The target is an EF-Tu-like domain from a translation elongation factor-related protein of an unclassified Parcubacteria bacterium.

Target sequence: MNHQAEFEIQDVFYIEGRGVVVAGKLLSGELKPGMGTEINGKTSGVKSIEVFNRKADALRAGESAGILLSDVKKEDVSRGTILSF

The starting design is a helical minibinder of 94 residues: SKEEFEEIIEFIEEFLEEFPEEIREEIRELIKELNKLAEDPNEDSREEVKRLYRKLIAIMSKYDGDDLPRYLRTMWRVPLRKIIEKFDEKKEER

The two are predicted to dock like this:
């Protein structure tokens, strides 16, 4: 129960040369590049956050964004999943 | 307004390098059209933004190597709606 942020995945994308991006909404907390989450027992980190035409240094509860994740495959995430950071 | 056009142009330019060169050149021509609209907005600018958006979608649809076009369409819905709403507000000012 010590998570700093919860992100709800609404769509998943793979972009060649960059990796997997999850689009969705931050439900609670604050999300920043460098924070990690566990997906299928592996740690995936936040590489960057895209918010309405810009990269962001932070995402706050209630905001929507695209989150570029490290070390994850598109098939390891799905719509409706809540990622805890 | 001019600021909103600049935001759309900056967003397009951020992802421009992700496309093959042929598609990038087509998008650069579209950016030139957007810049012209930004310099001289008028009553028809709302319809021209819609036309250019549809043209952008058609250009991006030529690329099917990954999810980039679908991602960009998802991210652009909100900025486009805001621009259209601003034109509607200006039309009601008399």

The site lies mostly on the target's strands, including D11 to I15, R18, V21 and E50, and extends to the loop residues E16 and F52 to K55 and the helix residue K74. All structures and binding effects described here are computed, not measured. Each mutant is made from and compared with the working design, the best so far, and mutated positions always belong to the binder.

Would you expect I8L, in helix 1, to help this binder engage the target?

Result: No, predicted engagement seems unaffected. Isoleucine and leucine are similar in size, and both only graze target N53. The working design keeps I8.

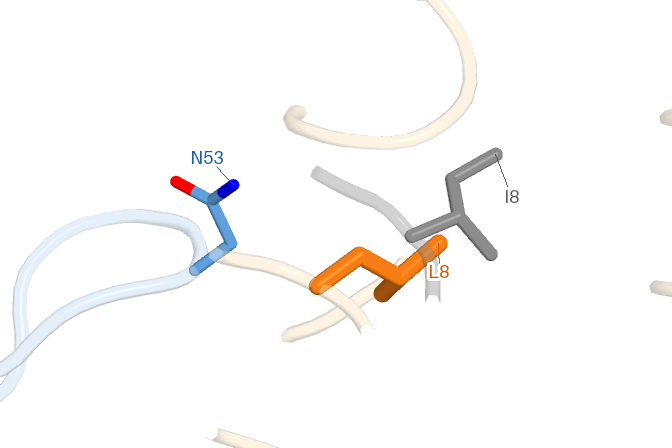
I8L beside target N53, with the old side chain in gray, the new one in orange and target residues in blue. Each close-up shows one of several predicted models, with close polar atoms joined by dashes; only those that persist from model to model count as bonds in the text.

Is L72I, in helix 4, likely to gain or lose affinity?

Result: Likely neither; predicted affinity holds. Neither side chain makes lasting contact with the target. Binder E18 stops resting against target R18, at no evident cost. L72 stays.

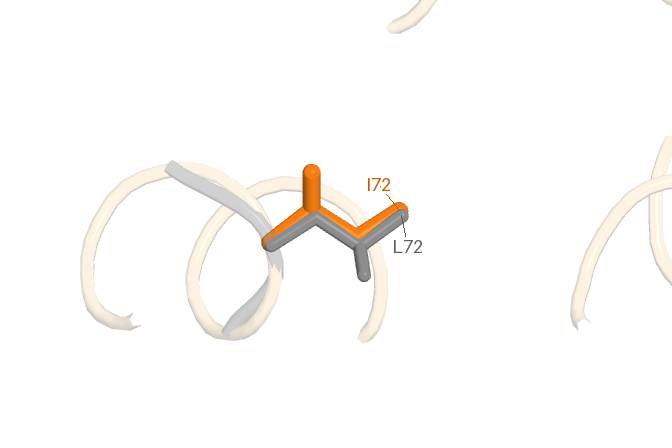
L72I, with no target residue near enough to draw.

Is the double mutant D66N with V78F a poorer binder than the working design?

Result: Yes, it is predicted to be poorer. In a binder loop, D66 lies against target Y14, I15 and E16 and hydrogen-bonds to the E16 backbone, while V78 in helix 4 meets target F52. The mutant cannot be placed reliably, and this pair alone cannot tell us which mutation is responsible. Neither is kept.

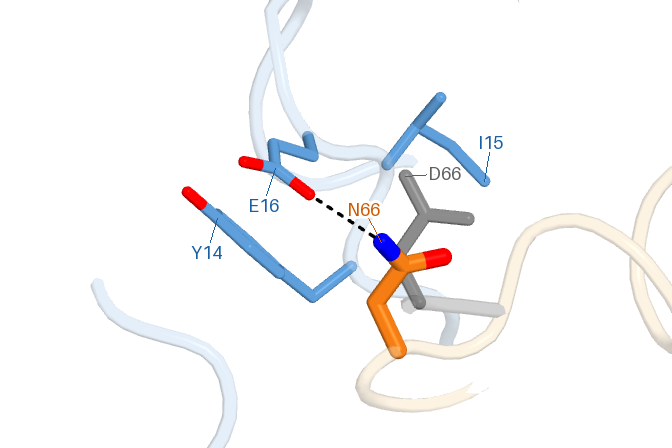
D66N with target Y14, I15 and E16.

Would you expect the loop mutation D67V to help engagement?

Result: No, it should hinder engagement severely. D67 sits against target F13 and Y14, hydrogen-bonds to the Y14 backbone, partly through its own backbone, and forms a salt bridge with target K74. Valine has no charge or polar side-chain atoms, which may explain why no dependable binding mode emerges. D67 stays.

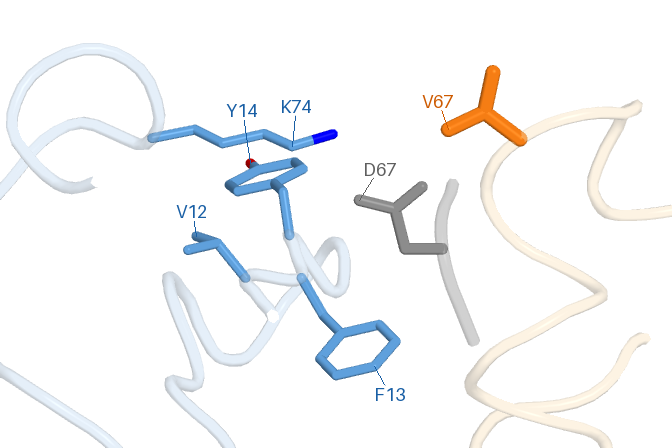
D67V laid onto the earlier design's pose, with target V12, F13, Y14 and K74.

Is D66N on its own likely to gain or lose affinity?

Result: It is likely to lose affinity. Its placement is again uncertain, so D66N does harm without V78F. Removing a negative charge near target E16 might seem helpful, but asparagine is a weaker hydrogen-bond acceptor, and the bond to the E16 backbone may matter more than the repulsion. D66 is retained.

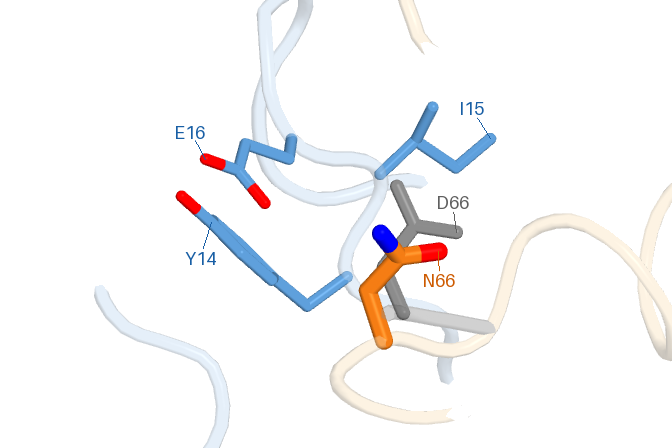
D66N with target Y14, I15 and E16.

Is D67Q a poorer binder than the working design?

Result: Yes, far poorer in the prediction, with no trustworthy pose. Glutamine can form hydrogen bonds, but it is longer than aspartate and neutral. Together with the valine result, this suggests that a short acid best serves both the target's Y14 backbone and its K74. The mutation is dropped.

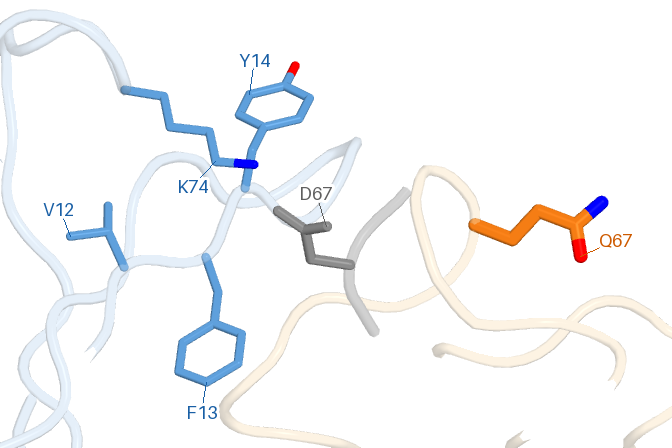
D67Q laid onto the earlier design's pose, with target V12, F13, Y14 and K74.

Would you expect F11S, in helix 1, to help engagement?

Result: No, modelled engagement is about the same. The phenylalanine leans on target N53; serine keeps that contact and adds a hydrogen bond, while binder E18 loses its close contact with target R18. A small polar group apparently does as well as the ring here. F11 stays.

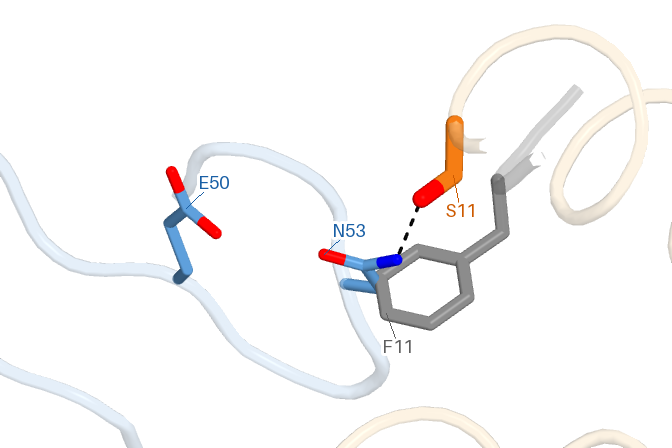
F11S with target E50 and N53.

Is Y71G, in helix 4, likely to gain or lose affinity?

Result: It is likely to lose a great deal. Y71 covers a hydrophobic patch formed by target F13, I15 and V21, and the mutant has no convincing position on the target. Glycine probably leaves the patch bare and may also loosen the helix. Y71 is retained.

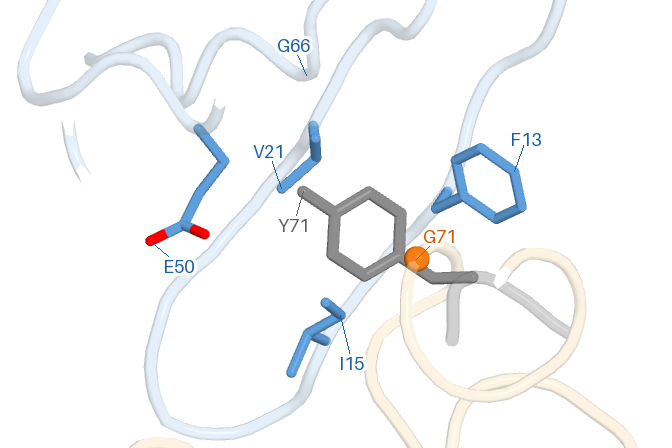
Y71G laid onto the earlier design's pose, with target F13, I15, V21, E50 and G66.

Is F15H, in helix 1, a poorer binder than the working design?

Result: No, it is predicted to be equivalent. Phenylalanine rests against target R18, whereas histidine hydrogen-bonds to target R18 and E50. The new polar bonds may simply offset the lost packing. F15 stays.

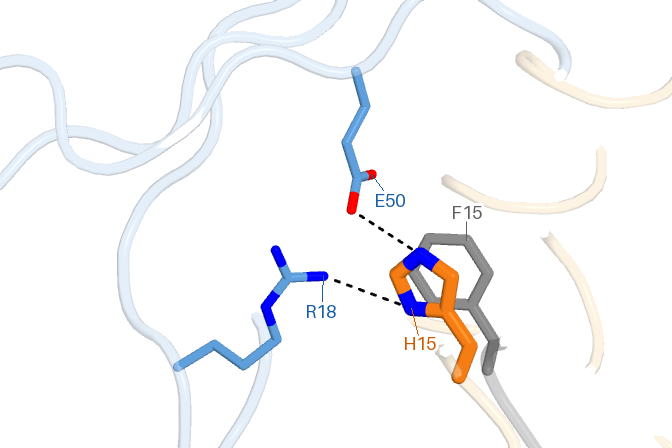
F15H with target R18 and E50.

Would you expect W76M, in helix 4, to help engagement?

Result: Yes, it should help. Tryptophan only brushes target N53, and methionine only brushes target F52, so the benefit is probably indirect. Binder I8 and F11 now reach target F52, and F11 also meets target E50, although binder V78 leaves F52 and binder E18 loses its packing with target R18. The smaller, flexible side chain may let helix 1 settle differently. W76M joins the working design.

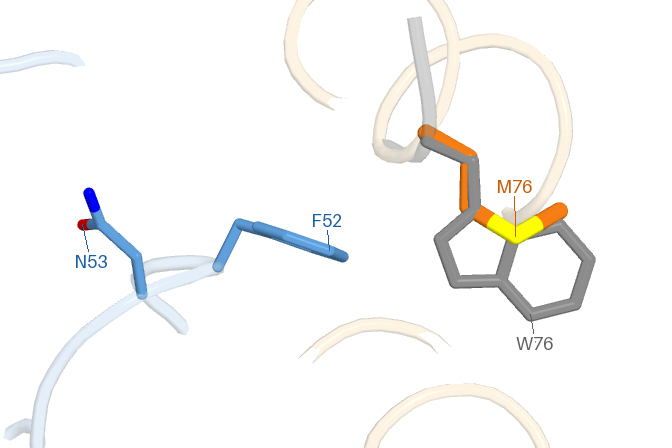
W76M with target F52 and N53.

Is the combination of F11Y and D67Q likely to gain or lose affinity?

Result: A large loss is predicted, and the pose is unresolved. F11 now lies against target E50 and F52, while D67 still holds target Y14 and K74. D67Q was very damaging alone and could account for this outcome, leaving the effect of F11Y unknown. Both are discarded.

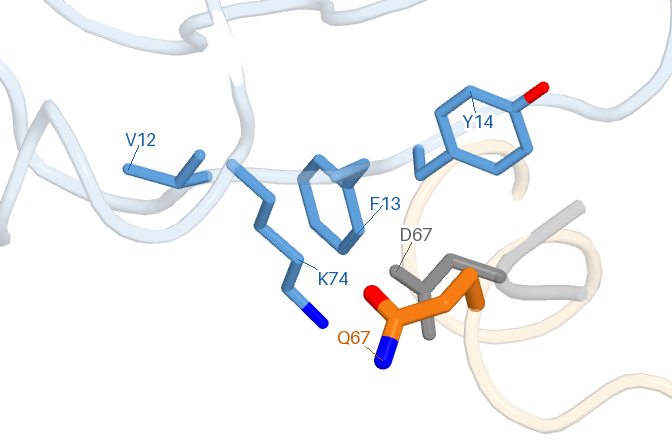
D67Q with target V12, F13, Y14 and K74.

Is D66E a poorer binder than the working design?

Result: Yes, it is modelled as poorer. Glutamate keeps the charge but loses aspartate's hold on target Y14, I15 and E16. The backbone-to-backbone bond between binder D67 and target Y14 also goes, as does binder F11's contact with target E50. With asparagine also unfavorable, the loop seems to need both aspartate's charge and its short reach. D66 stays.

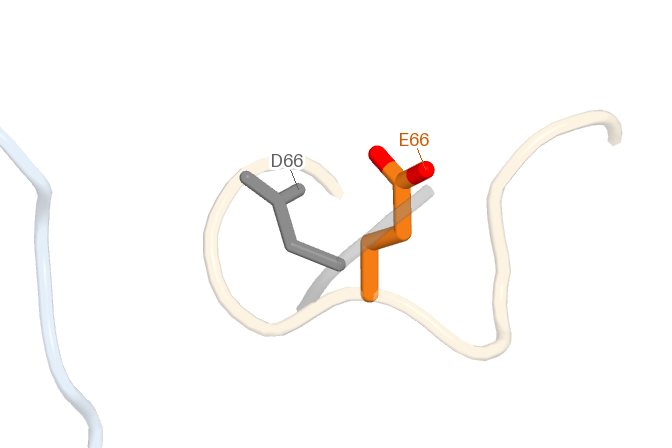
D66E with the old binder laid onto the new pose and no target residue near enough to draw.

Would you expect R70L, in helix 4, to help engagement?

Result: No, it should greatly hinder it, and no reliable complex is predicted. R70 forms a salt bridge with target D11, hydrogen-bonds to the target's V12 backbone and lies along its F13. Leucine removes a like charge near target K74, but cannot make either polar link, which probably costs much more. R70 is retained.

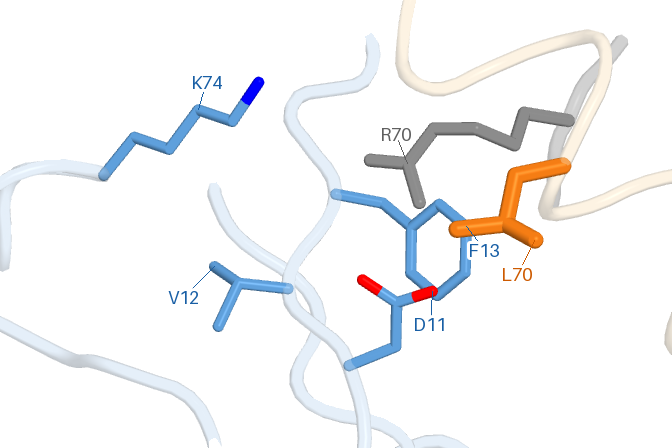
R70L laid onto the earlier design's pose, with target D11, V12, F13 and K74.

Is E48V, in helix 3, together with R70Y likely to gain or lose affinity?

Result: It is likely to lose heavily, and its placement is uncertain. E48 has no regular partner on the target, whereas replacing R70 again removes the salt bridge to target D11. That makes R70Y the likelier cause, though neither mutation is tested alone. Neither is kept.

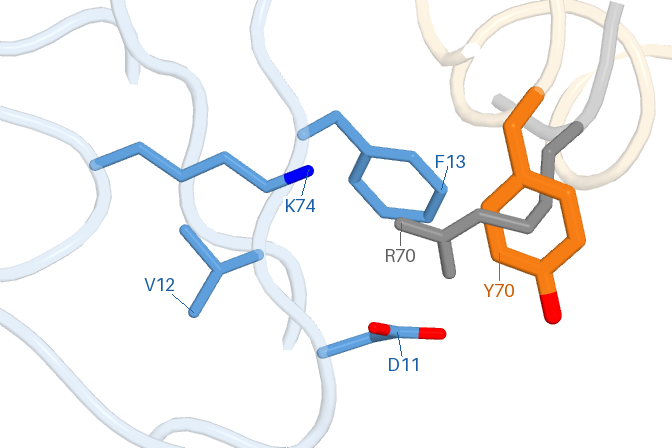
R70Y laid onto the earlier design's pose, with target D11, V12, F13 and K74.

Is E7L, in helix 1, together with L75 replacing methionine in helix 4 (M75L), a poorer binder than the working design?

Result: No, it is predicted to be far better. E7 touches target F52 and N53, while L7 lies along target N53, R54 and K55. M75 only skims target E50, F52, A65 and G66, while L75 sits firmly against E50 and F52. Binder T74 also reaches target F52, as binder I8, F11 and P79 leave it. The leucines may fit this loop and the nonpolar stems of nearby side chains more snugly, but their contributions cannot be separated. Both enter the working design.

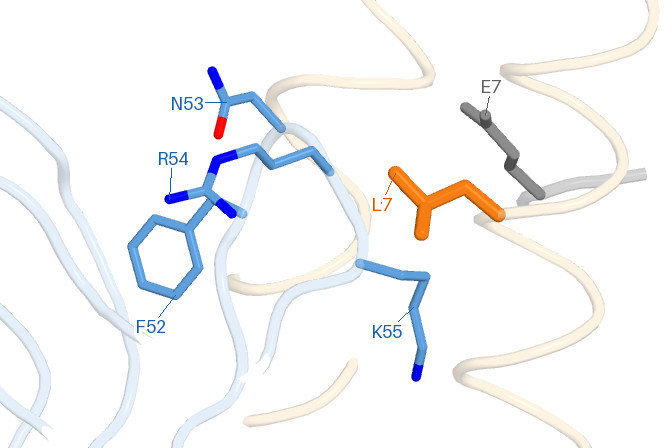
E7L with target F52, N53, R54 and K55.

Would you expect K90E, late in helix 4, to help engagement?

Result: No, it should hinder it sharply. Neither residue has a consistent target contact. Elsewhere, binder E14 loses its salt bridge and hydrogen bond to target R18, and binder T74 leaves target F52, while binder F11 and M76 gain contacts with the F52 loop. The contacts do not show how the charge reversal causes this. K90 stays.

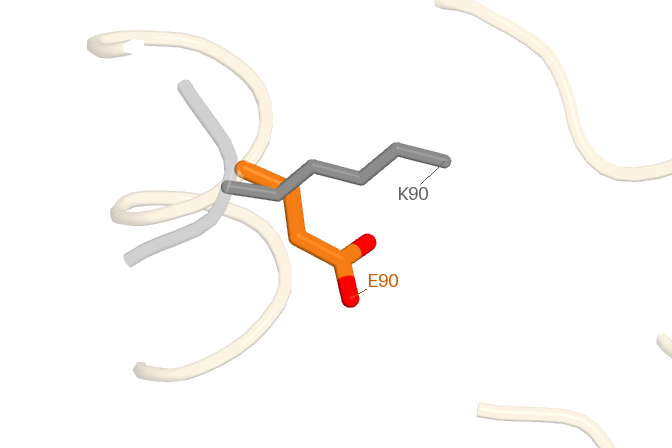
K90E, with no target residue near enough to draw.

Is L72I likely to gain or lose affinity in the current working design?

Result: This time a large loss is predicted. Position 72 still stays clear of the target, but binder T74 and L75 lose target F52, and binder E14 loses its hydrogen bond to target R18. New contacts from binder F11 to target F52 and N53, and from binder Y71 to target E50, do not compensate. Isoleucine's branching near the backbone may disturb helix packing in a way the starting design tolerated. L72 is retained.

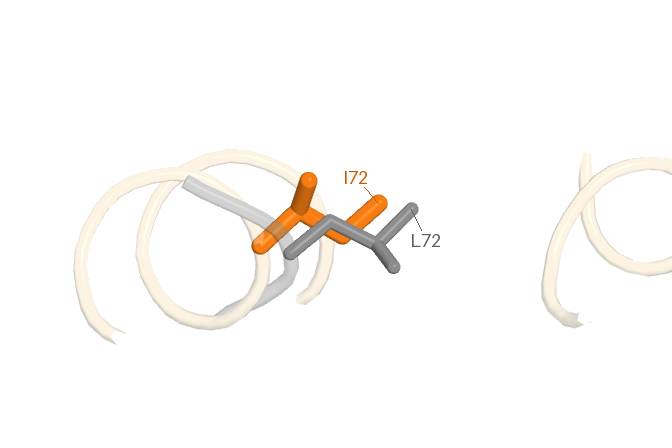
L72I, with no target residue near enough to draw.

Is F15H with V78F a poorer binder than the working design?

Result: Yes, far poorer in the model. H15 again trades packing against target R18 for hydrogen bonds to target R18 and E50. V78 touches target N53, but F78 lands on target A23, S64 and A65, and the binder shifts. Binder E14 loses its bonds to target R18, binder L7 leaves target N53, and helix 1 moves onto target F52. The bulky F78 is a plausible cause, but F15H was neutral only in an earlier background, so blame remains uncertain. Both are dropped.

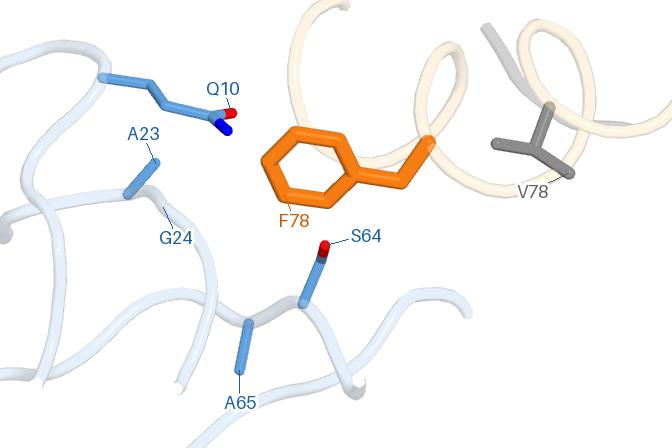
V78F with the old binder laid onto the new pose, showing target Q10, A23, G24, S64 and A65.

Would you expect E4L, near the start of helix 1, to help engagement?

Result: Yes, it should help. Neither glutamate nor leucine holds a persistent contact with the target here, so the contacts do not explain the gain. E4L is carried forward.

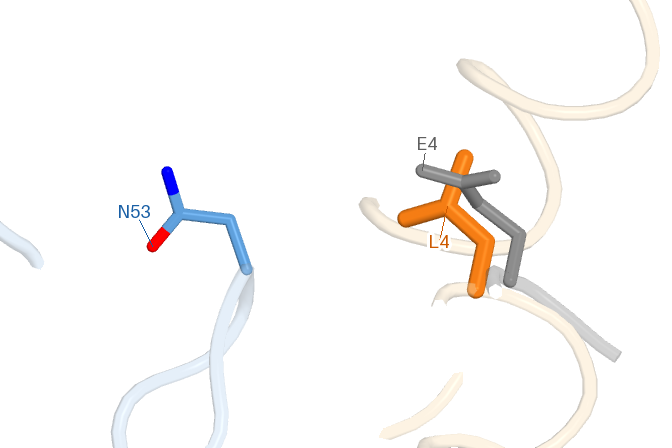
E4L with target N53.

The best design overall carries E4L, E7L, M75L and W76M. It is predicted to bind far better than the start, with a confidently modelled interface.

Final sequence: SKELFELIIEFIEEFLEEFPEEIREEIRELIKELNKLAEDPNEDSREEVKRLYRKLIAIMSKYDGDDLPRYLRTLMRVPLRKIIEKFDEKKEER

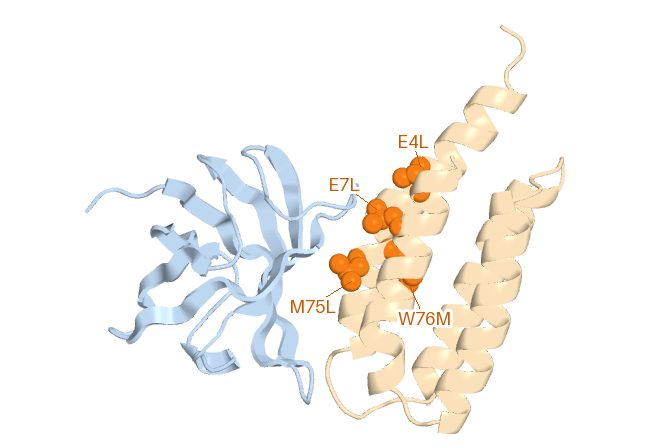
The final complex, with the target in pale blue, the binder in pale orange and side chains that differ from the start as orange spheres.

So what does this target want from a binder? The predictions favor a precise polar grip on its D11 to E16 stretch: aspartate at binder position 66 for the target's E16 backbone, aspartate at 67 for its Y14 backbone and K74, and arginine at 70 for its D11 and V12 backbone. Beside these, they favor a large aromatic residue, binder Y71, over target F13, I15 and V21.

Around the target's E50 to K55 stretch, they favor moderately sized nonpolar side chains: binder L7 and L75 as a pair, with V78 retained. Binder M76 and L4 help with little or no direct contact. Binder E14 and E18 supply acids for target R18 in the final model, while positions 8, 11 and 15 tolerate the single changes tried in the starting design.

The predictions argue against neutralizing or lengthening the loop aspartates, removing R70's charge, stripping Y71 of its ring and, less certainly, adding bulk at 78. They also warn against treating residues off the interface as free to change: K90E and L72I are both very costly in the improved design, even though L72I looks harmless at the start.